# Editing a minibinder against a Streptomyces SRPBCC family protein

Target sequence: MARQLRPVELEFVDNAPIRLVFSAQVTAVPSAVYAALAEDVEGLPDWFTAVTAARSTDGGAGREVRLKGGTVFTERILAKEPDSRYAYRIEQTNAPGLRALLEEWRITATPTGSRIRWTFAADGPAPLRLALRLGRAGLGRAFRDAVRNLDRRLAGSGTP

Starting minibinder, 66 residues: DDEEDEDEELDDLKNDLFGAVEIIVYLMGGGDDIHDLAEEAKEAIDNAEDEKEAIAAFKKFVSAFQ

Structure prediction before any mutation:
Amino acid sequence: MARQLRPVELEFVDNAPIRLVFSAQVTAVPSAVYAALAEDVEGLPDWFTAVTAARSTDGGAGREVRLKGGTVFTERILAKEPDSRYAYRIEQTNAPGLRALLEEWRITATPTGSRIRWTFAADGPAPLRLALRLGRAGLGRAFRDAVRNLDRRLAGSGTP
Amino acid sequence: DDEEDEDEELDDLKNDLFGAVEIIVYLMGGGDDIHDLAEEAKEAIDNAEDEKEAIAAFKKFVSAFQ
């Protein structure tokens, strides 16, 4: 059921055949954003609602992430640069067709908080590229909504 | 032969479309609404008799969250 994917390295973020980049502004400071991504791994389902469970593995060198619908990602952490960069590759998944996947989060301080850049770098079939092109506006809205949800959670959820 | 190649191509396409649906669900945040639409899409893709039908089912899914 689970398949071993190609073990890509960080340069894949720049040379992947399928590449999706989203950016959004938040009011949370970079350290709060980084902590939610890289340190509070088990809290991921509380703001990234596609995830139903997440846990740190291999003493922090990996993660296991379970999605609604039964997809599982077994991940290897490739970059842990505090307050700045968090990146991981998928080593195993039961998602069909996927050949390689690396996700990179970059966080940059701004005068009003942080800018978050998320890169989804993949190798997979042409229909995936078609899907990302056709759905790009909707995916952009979904990313901004997820980031807004994160920002509200980090502000203590008492603010509208 | 051409017929066997077309059947193999359709099965490969369906597998690829299933994977694309799962990635879209992940990127869309995994709410109950998108999950239900994804299951309907996968069913329609599985039942498709040619590539045109499979792609149409997939496009319908993608358009539902525009």

The target was an SRPBCC family protein from an unclassified Streptomyces, possibly a single domain of it. Its site combined a largely nonpolar helical stretch, from Ala126 to Ala142, with strands bearing Phe73, Glu103, Trp118 and Phe120. The binder's first helix lay against both parts, its third followed the helical stretch, and its second approached the target's Lys68.

All structures and binding effects here were inferred by computation, and none was observed experimentally. Each step edited the baseline, meaning the best design so far.

## Step 1: I23R and I24M

With I23R and I24M, the design underperformed the baseline by a wide margin in silico. In the first helix, Ile23 had packed on the target's Phe120 and Leu128, and Ile24 on its Ala131 and Leu139. The variant had no reliable pose. Burying arginine's charge among nonpolar groups was a plausible cause, though neither edit was tested alone. Both were dropped.

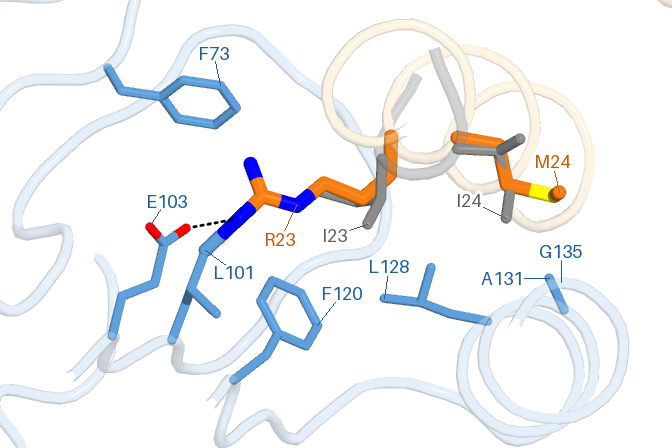
I23R and I24M near target Phe120, Leu128 and Ala131, with old side chains gray, new ones orange and target residues blue. In every panel, a dashed line is a polar contact in that particular model; the description keeps to bonds found in a majority of the models.

## Step 2: A20E, E22S and V62I

The combination of A20E, E22S and V62I also underperformed heavily and was discarded. Ala20 had sat against target Leu128, Glu22 had hydrogen-bonded to target Thr71, and Val62 had touched target Leu134. No dependable complex emerged. Glutamate may have been too large and polar for position 20, and serine too short to reach Thr71.

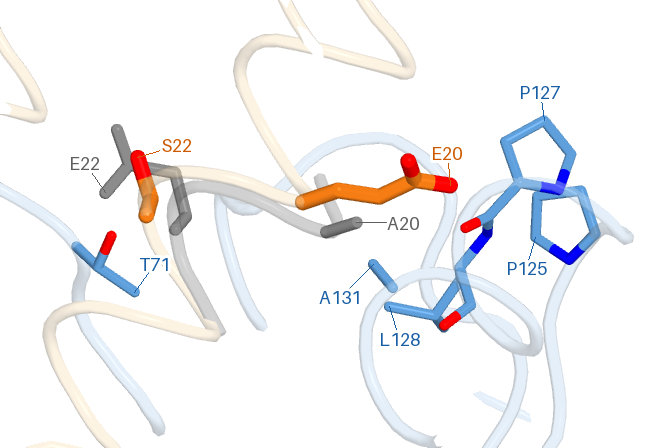
A20E and E22S near target Thr71, Pro127 and Leu128.

## Step 3: I55W and K59I

Together, I55W and K59I outperformed the baseline in silico and were carried forward. Neither third-helix position had made a lasting target contact. Now Trp55 rested on the target's Pro127 and Ile59 grazed its Leu130, while the binder's Ala20 also reached Pro127. Aromatic rings stack well on proline, so the pair probably extended the nonpolar interface.

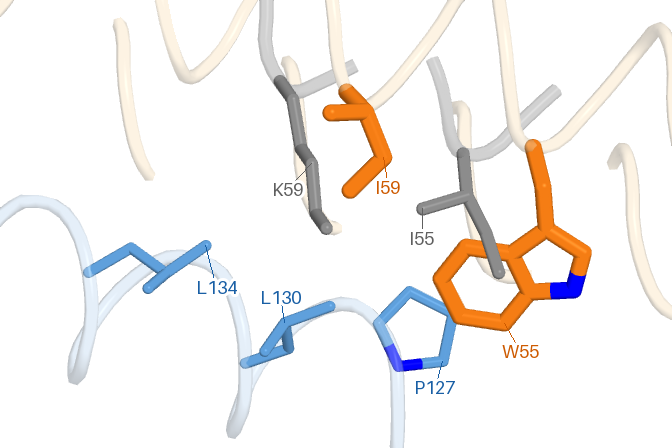
I55W and K59I beside target Pro127, Leu130 and Leu134.

## Step 4: L13G, D16L and Y26A

A design carrying L13G, D16L and Y26A underperformed severely and was set aside. Leu13 had only skimmed target Pro127, while Asp16 had lain against target Pro125 and Pro127. Tyr26 had filled a pocket of target Phe48, Leu67, Phe73, Trp118 and Phe120, hydrogen-bonding to Glu103 there. The variant could not be placed reliably. Emptying that pocket was a likely cause, although glycine could also have loosened the first helix.

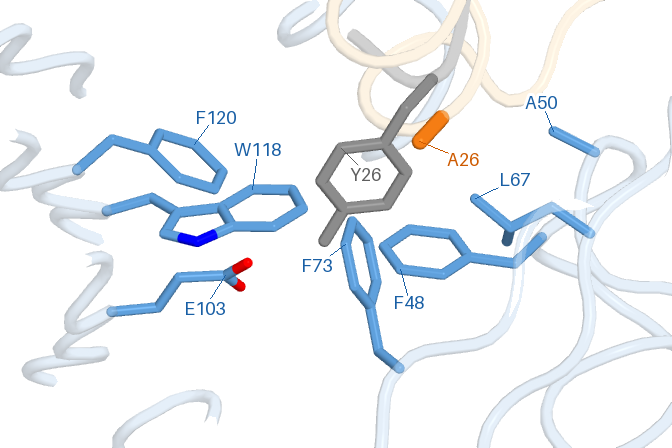
Y26A amid target Phe48, Phe73, Glu103, Trp118 and Phe120.

## Step 5: I24V, M28A and H35L

I24V, M28A and H35L outperformed the baseline by a large margin, and all three were kept. Ile24 and Met28 had packed on target Ala131 and Leu139 respectively, and their smaller replacements only brushed the target helix. Leu35, like the histidine before it, lay against target Lys68. Elsewhere, binder Leu27 gained target Leu132, and binder Phe65 gained target Gly138 and Leu139. Trimming side chains may have let neighbours settle closer, but no single edit could be credited.

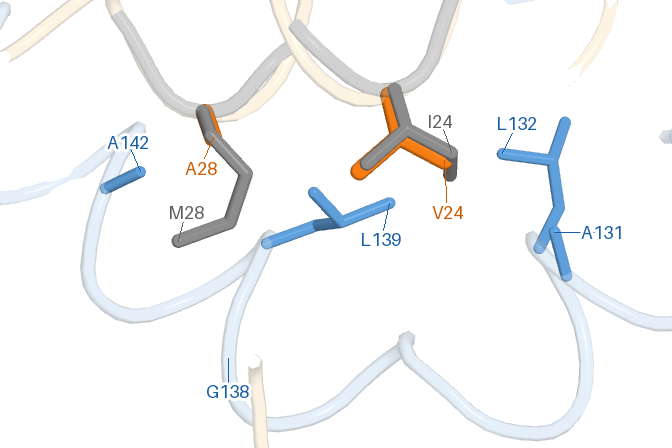
I24V and M28A facing target Ala131, Leu132, Leu139 and Ala142.

## Step 6: Y26W, L27V and Q66Y

Combining Y26W, L27V and Q66Y gave a design that greatly underperformed in silico and was not kept. Trp26 retained tyrosine's contacts, including the hydrogen bond to target Glu103, and added target Val51 and Val65. Val27 reached target Phe22 and held Phe120, but lost Trp118, Leu132 and Leu139. Tyr66 lacked the backbone bond that Gln66 had made to target Arg141. Crowding at 26 or a gap at 27 could have outweighed the added contacts.

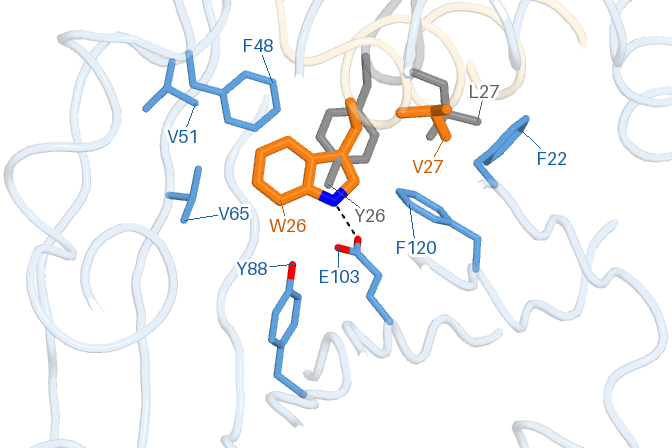
Y26W and L27V near target Phe22, Phe48, Val51, Glu103 and Phe120.

## Step 7: F58L

F58L outperformed the baseline and joined it. In the third helix, leucine covered the same target residues as phenylalanine, Pro127 and Ala131. Binder Trp55 gained target Ala126, while a few contacts elsewhere lapsed, including that of binder Leu27 with target Leu132. The contacts did not clearly explain the gain; perhaps a smaller nonpolar group fitted more comfortably.

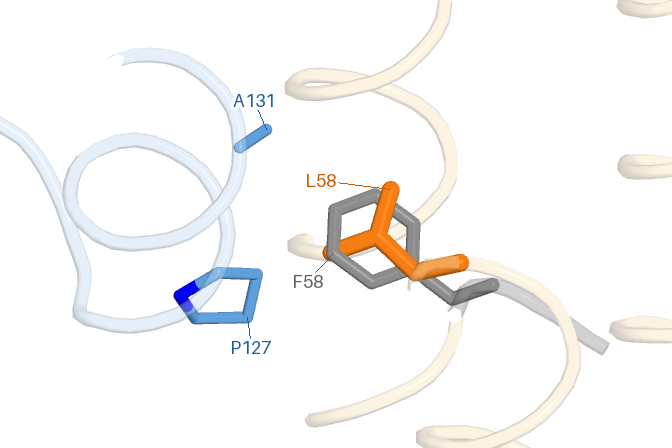
F58L against target Pro127 and Ala131.

## Step 8: N15Y, V21I and V62A

N15Y, V21I and V62A left the design about level with the baseline, which stood. Asn15 had grazed target Pro96 and Gly97, whereas Tyr15 packed on Pro96 and hydrogen-bonded to target Arg3. Position 21 still had no steady target contact, and Ala62 kept valine's contacts with target Ala131 and Leu134. Small gains and losses elsewhere may have cancelled.

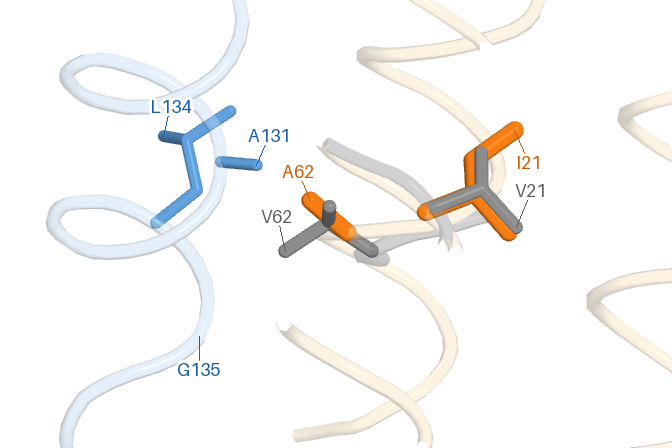
V62A and V21I, with target Ala131, Leu134 and Gly135.

## Step 9: N15Y

On its own, N15Y roughly matched the baseline in silico and was not adopted. Tyrosine again replaced asparagine's light touch with packing on target Pro96 and a hydrogen bond to target Arg3. Such a bond at the interface rim probably gained little, since water competes for both partners.

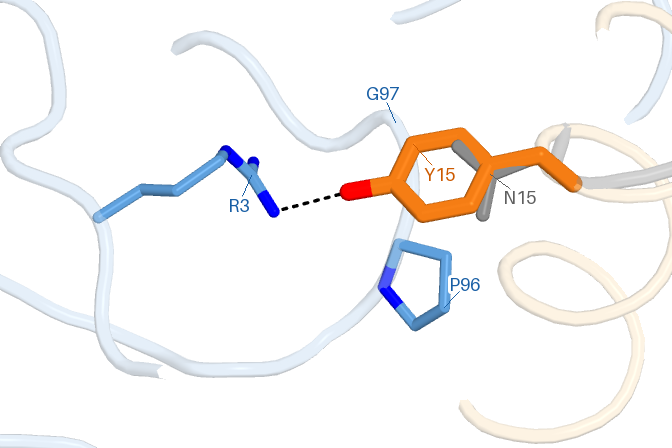
N15Y near target Arg3, Pro96 and Gly97.

## Step 10: A28V and I59A

The pair A28V and I59A underperformed and was dropped. Val28, like alanine, made only glancing contact with target Leu139 and Ala142, while Ala59 lost isoleucine's packing on target Leu130. Binder Phe65 gained contacts with target Gly135 and Arg141. The uncovered Leu130 offered one explanation, and valine's poorer fit in helices another.

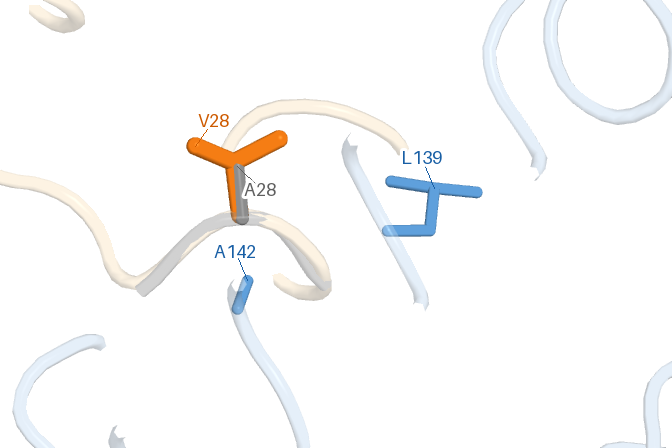
A28V beside target Leu139 and Ala142.

## Step 11: L17I and F18Y

L17I with F18Y made no appreciable difference, so the baseline stayed. Ile17 lay on target Pro127 as leucine had, and neither aromatic residue at 18 steadily engaged the target. Binder Ile59 slipped off target Leu130 without evident cost, suggesting that this contact alone did not explain the previous step.

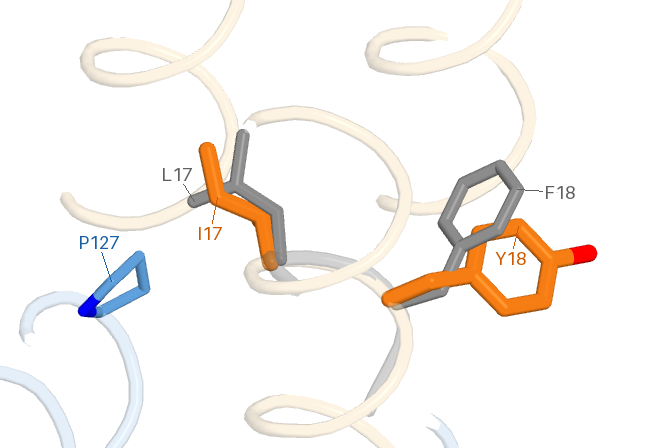
L17I and F18Y, with target Pro127.

## Step 12: N15Y, D33R and V62A

With N15Y, D33R and V62A, the design performed on a par with the baseline and was not retained. Tyr15 bonded to target Arg3 and packed on Pro96 and Gly97, and Ala62 preserved the contacts with target Ala131 and Leu134. Second-helix position 33 had no lasting target partner before or after, which probably made its charge reversal harmless.

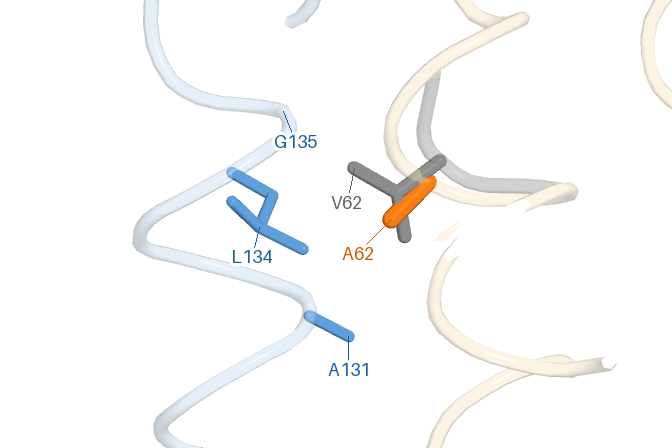
V62A facing target Ala131, Leu134 and Gly135.

## Step 13: L58R

L58R underperformed sharply in silico, and leucine stayed. Arginine kept target Ala131 but traded Pro127 for Leu130, which binder Ile59 no longer touched. Since both phenylalanine and leucine had served here, the likely problem was a charged group on a nonpolar patch with no acidic partner.

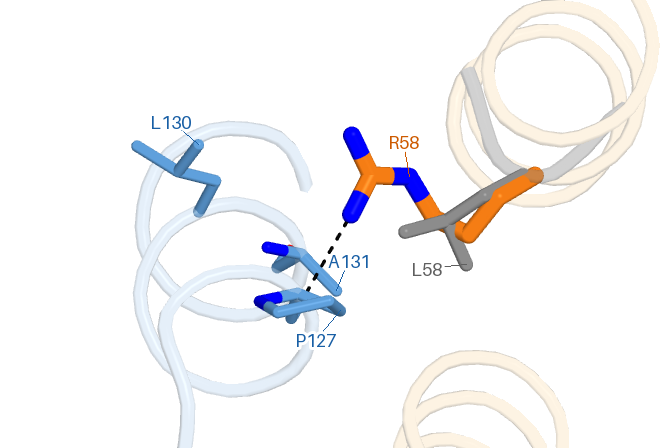
L58R near target Pro127, Leu130 and Ala131.

## Step 14: N15E, Y26L and G30E

The set N15E, Y26L and G30E underperformed by a wide margin and was rejected. Glu15, like asparagine, hardly touched the target. Leu26 held only target Leu67 and Phe73, giving up the rest of tyrosine's pocket and the Glu103 hydrogen bond. In the loop, Glu30 merely brushed target Lys68 and Gly69, losing glycine's backbone bond to Lys68. Either loss could have mattered.

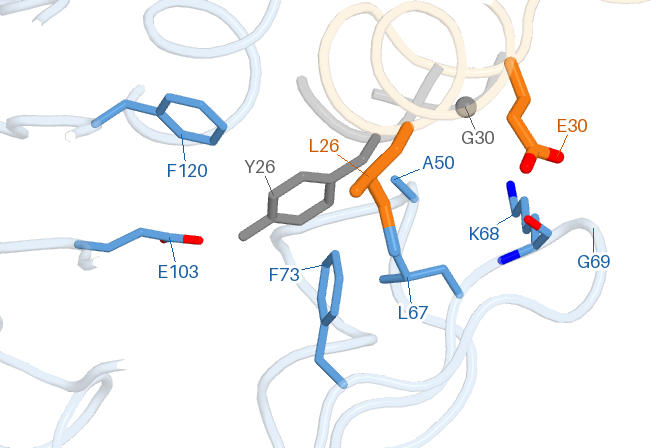
Y26L and G30E near target Leu67, Lys68, Phe73 and Glu103.

## Step 15: N15Y and L17I

Pairing N15Y with L17I produced a near tie, and the baseline was unchanged. Tyr15 again reached target Arg3, Pro96 and Gly97, while Ile17 took leucine's place on target Pro127, and binder Ile59 lost target Leu130. The two first-helix edits appeared tolerated together but added nothing.

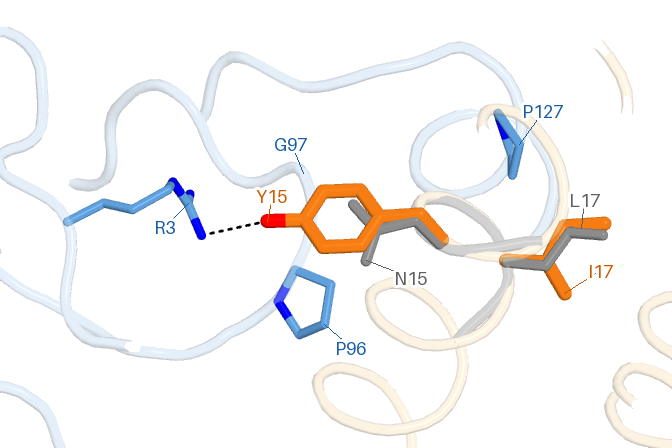
N15Y and L17I with target Arg3, Pro96, Gly97 and Pro127.

## Step 16: L27W

The single edit L27W greatly underperformed in silico and was discarded. Tryptophan kept leucine's contacts with target Trp118, Phe120 and Leu139 and added target Leu20, Phe22 and Leu132. However, neighbouring binder Tyr26 lost target Phe48. The large ring probably overfilled the space and disturbed the tyrosine, so touching more residues did not mean fitting better.

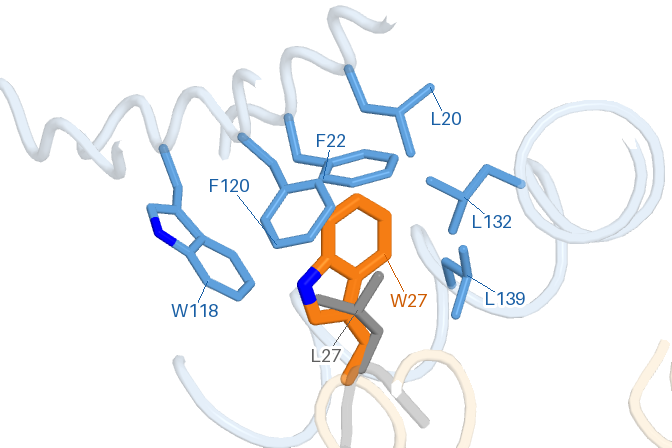
L27W among target Leu20, Phe22, Trp118, Phe120, Leu132 and Leu139.

## Step 17: L17I

Alone, L17I neither outperformed nor underperformed the baseline noticeably, and it was left out. Both isomers packed on target Pro127, and binder Ile59 again lost target Leu130. Position 17 seemed indifferent to where its side chain branched.

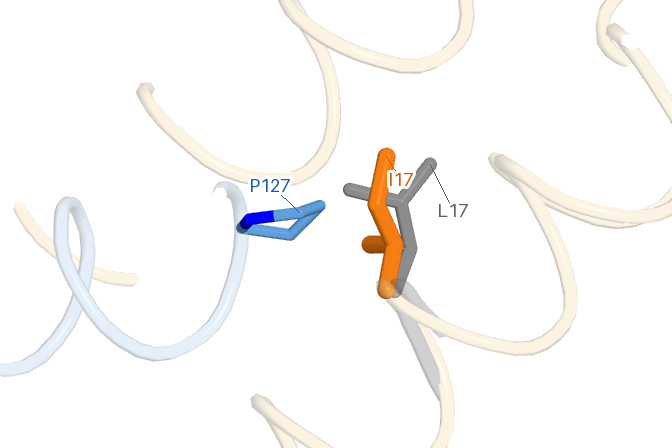
L17I beside target Pro127.

## The final design

The best design came from step 7 and carried I24V, M28A, H35L, I55W, F58L and K59I. It far outperformed the starting design in silico, and its interface was predicted with confidence.

Final sequence: DDEEDEDEELDDLKNDLFGAVEIVVYLAGGGDDILDLAEEAKEAIDNAEDEKEAWAALIKFVSAFQ

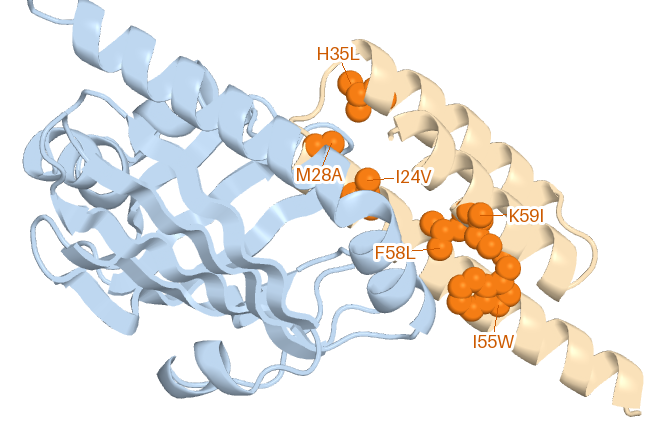
The final complex, with the target pale blue, the binder pale orange and side chains that differ from the start as orange spheres.

## What the predictions favored

The modelled interface centred on binder Tyr26, which filled the target's aromatic pocket and hydrogen-bonded to its Glu103. Every design replacing it fared far worse, though always with other edits present. Beside it, the predictions favored medium-sized aliphatic residues, Ile23 and Leu27, over target Phe120. Binder Glu22 bonded to target Thr71, and the loop glycines 29 and 30 made backbone bonds to target Thr49, Ala50 and Lys68.

Along the target's helical stretch, they favored small residues at binder positions 20, 24 and 28, with Trp55, Leu58 and Ile59 covering target Ala126 to Ala131. Binder Phe65 and Gln66 held the far end, and Leu35 lay against target Lys68. Of the kept edits, only F58L was tested alone.

Positions 15, 17, 18, 21 and 33 tolerated conservative or surface changes without gain, and 62 accepted alanine. The clearest things to avoid were arginine at 58 and tryptophan at 27, followed, on less direct evidence, by charges at 20 or 23, valine at 27 and any replacement of Tyr26.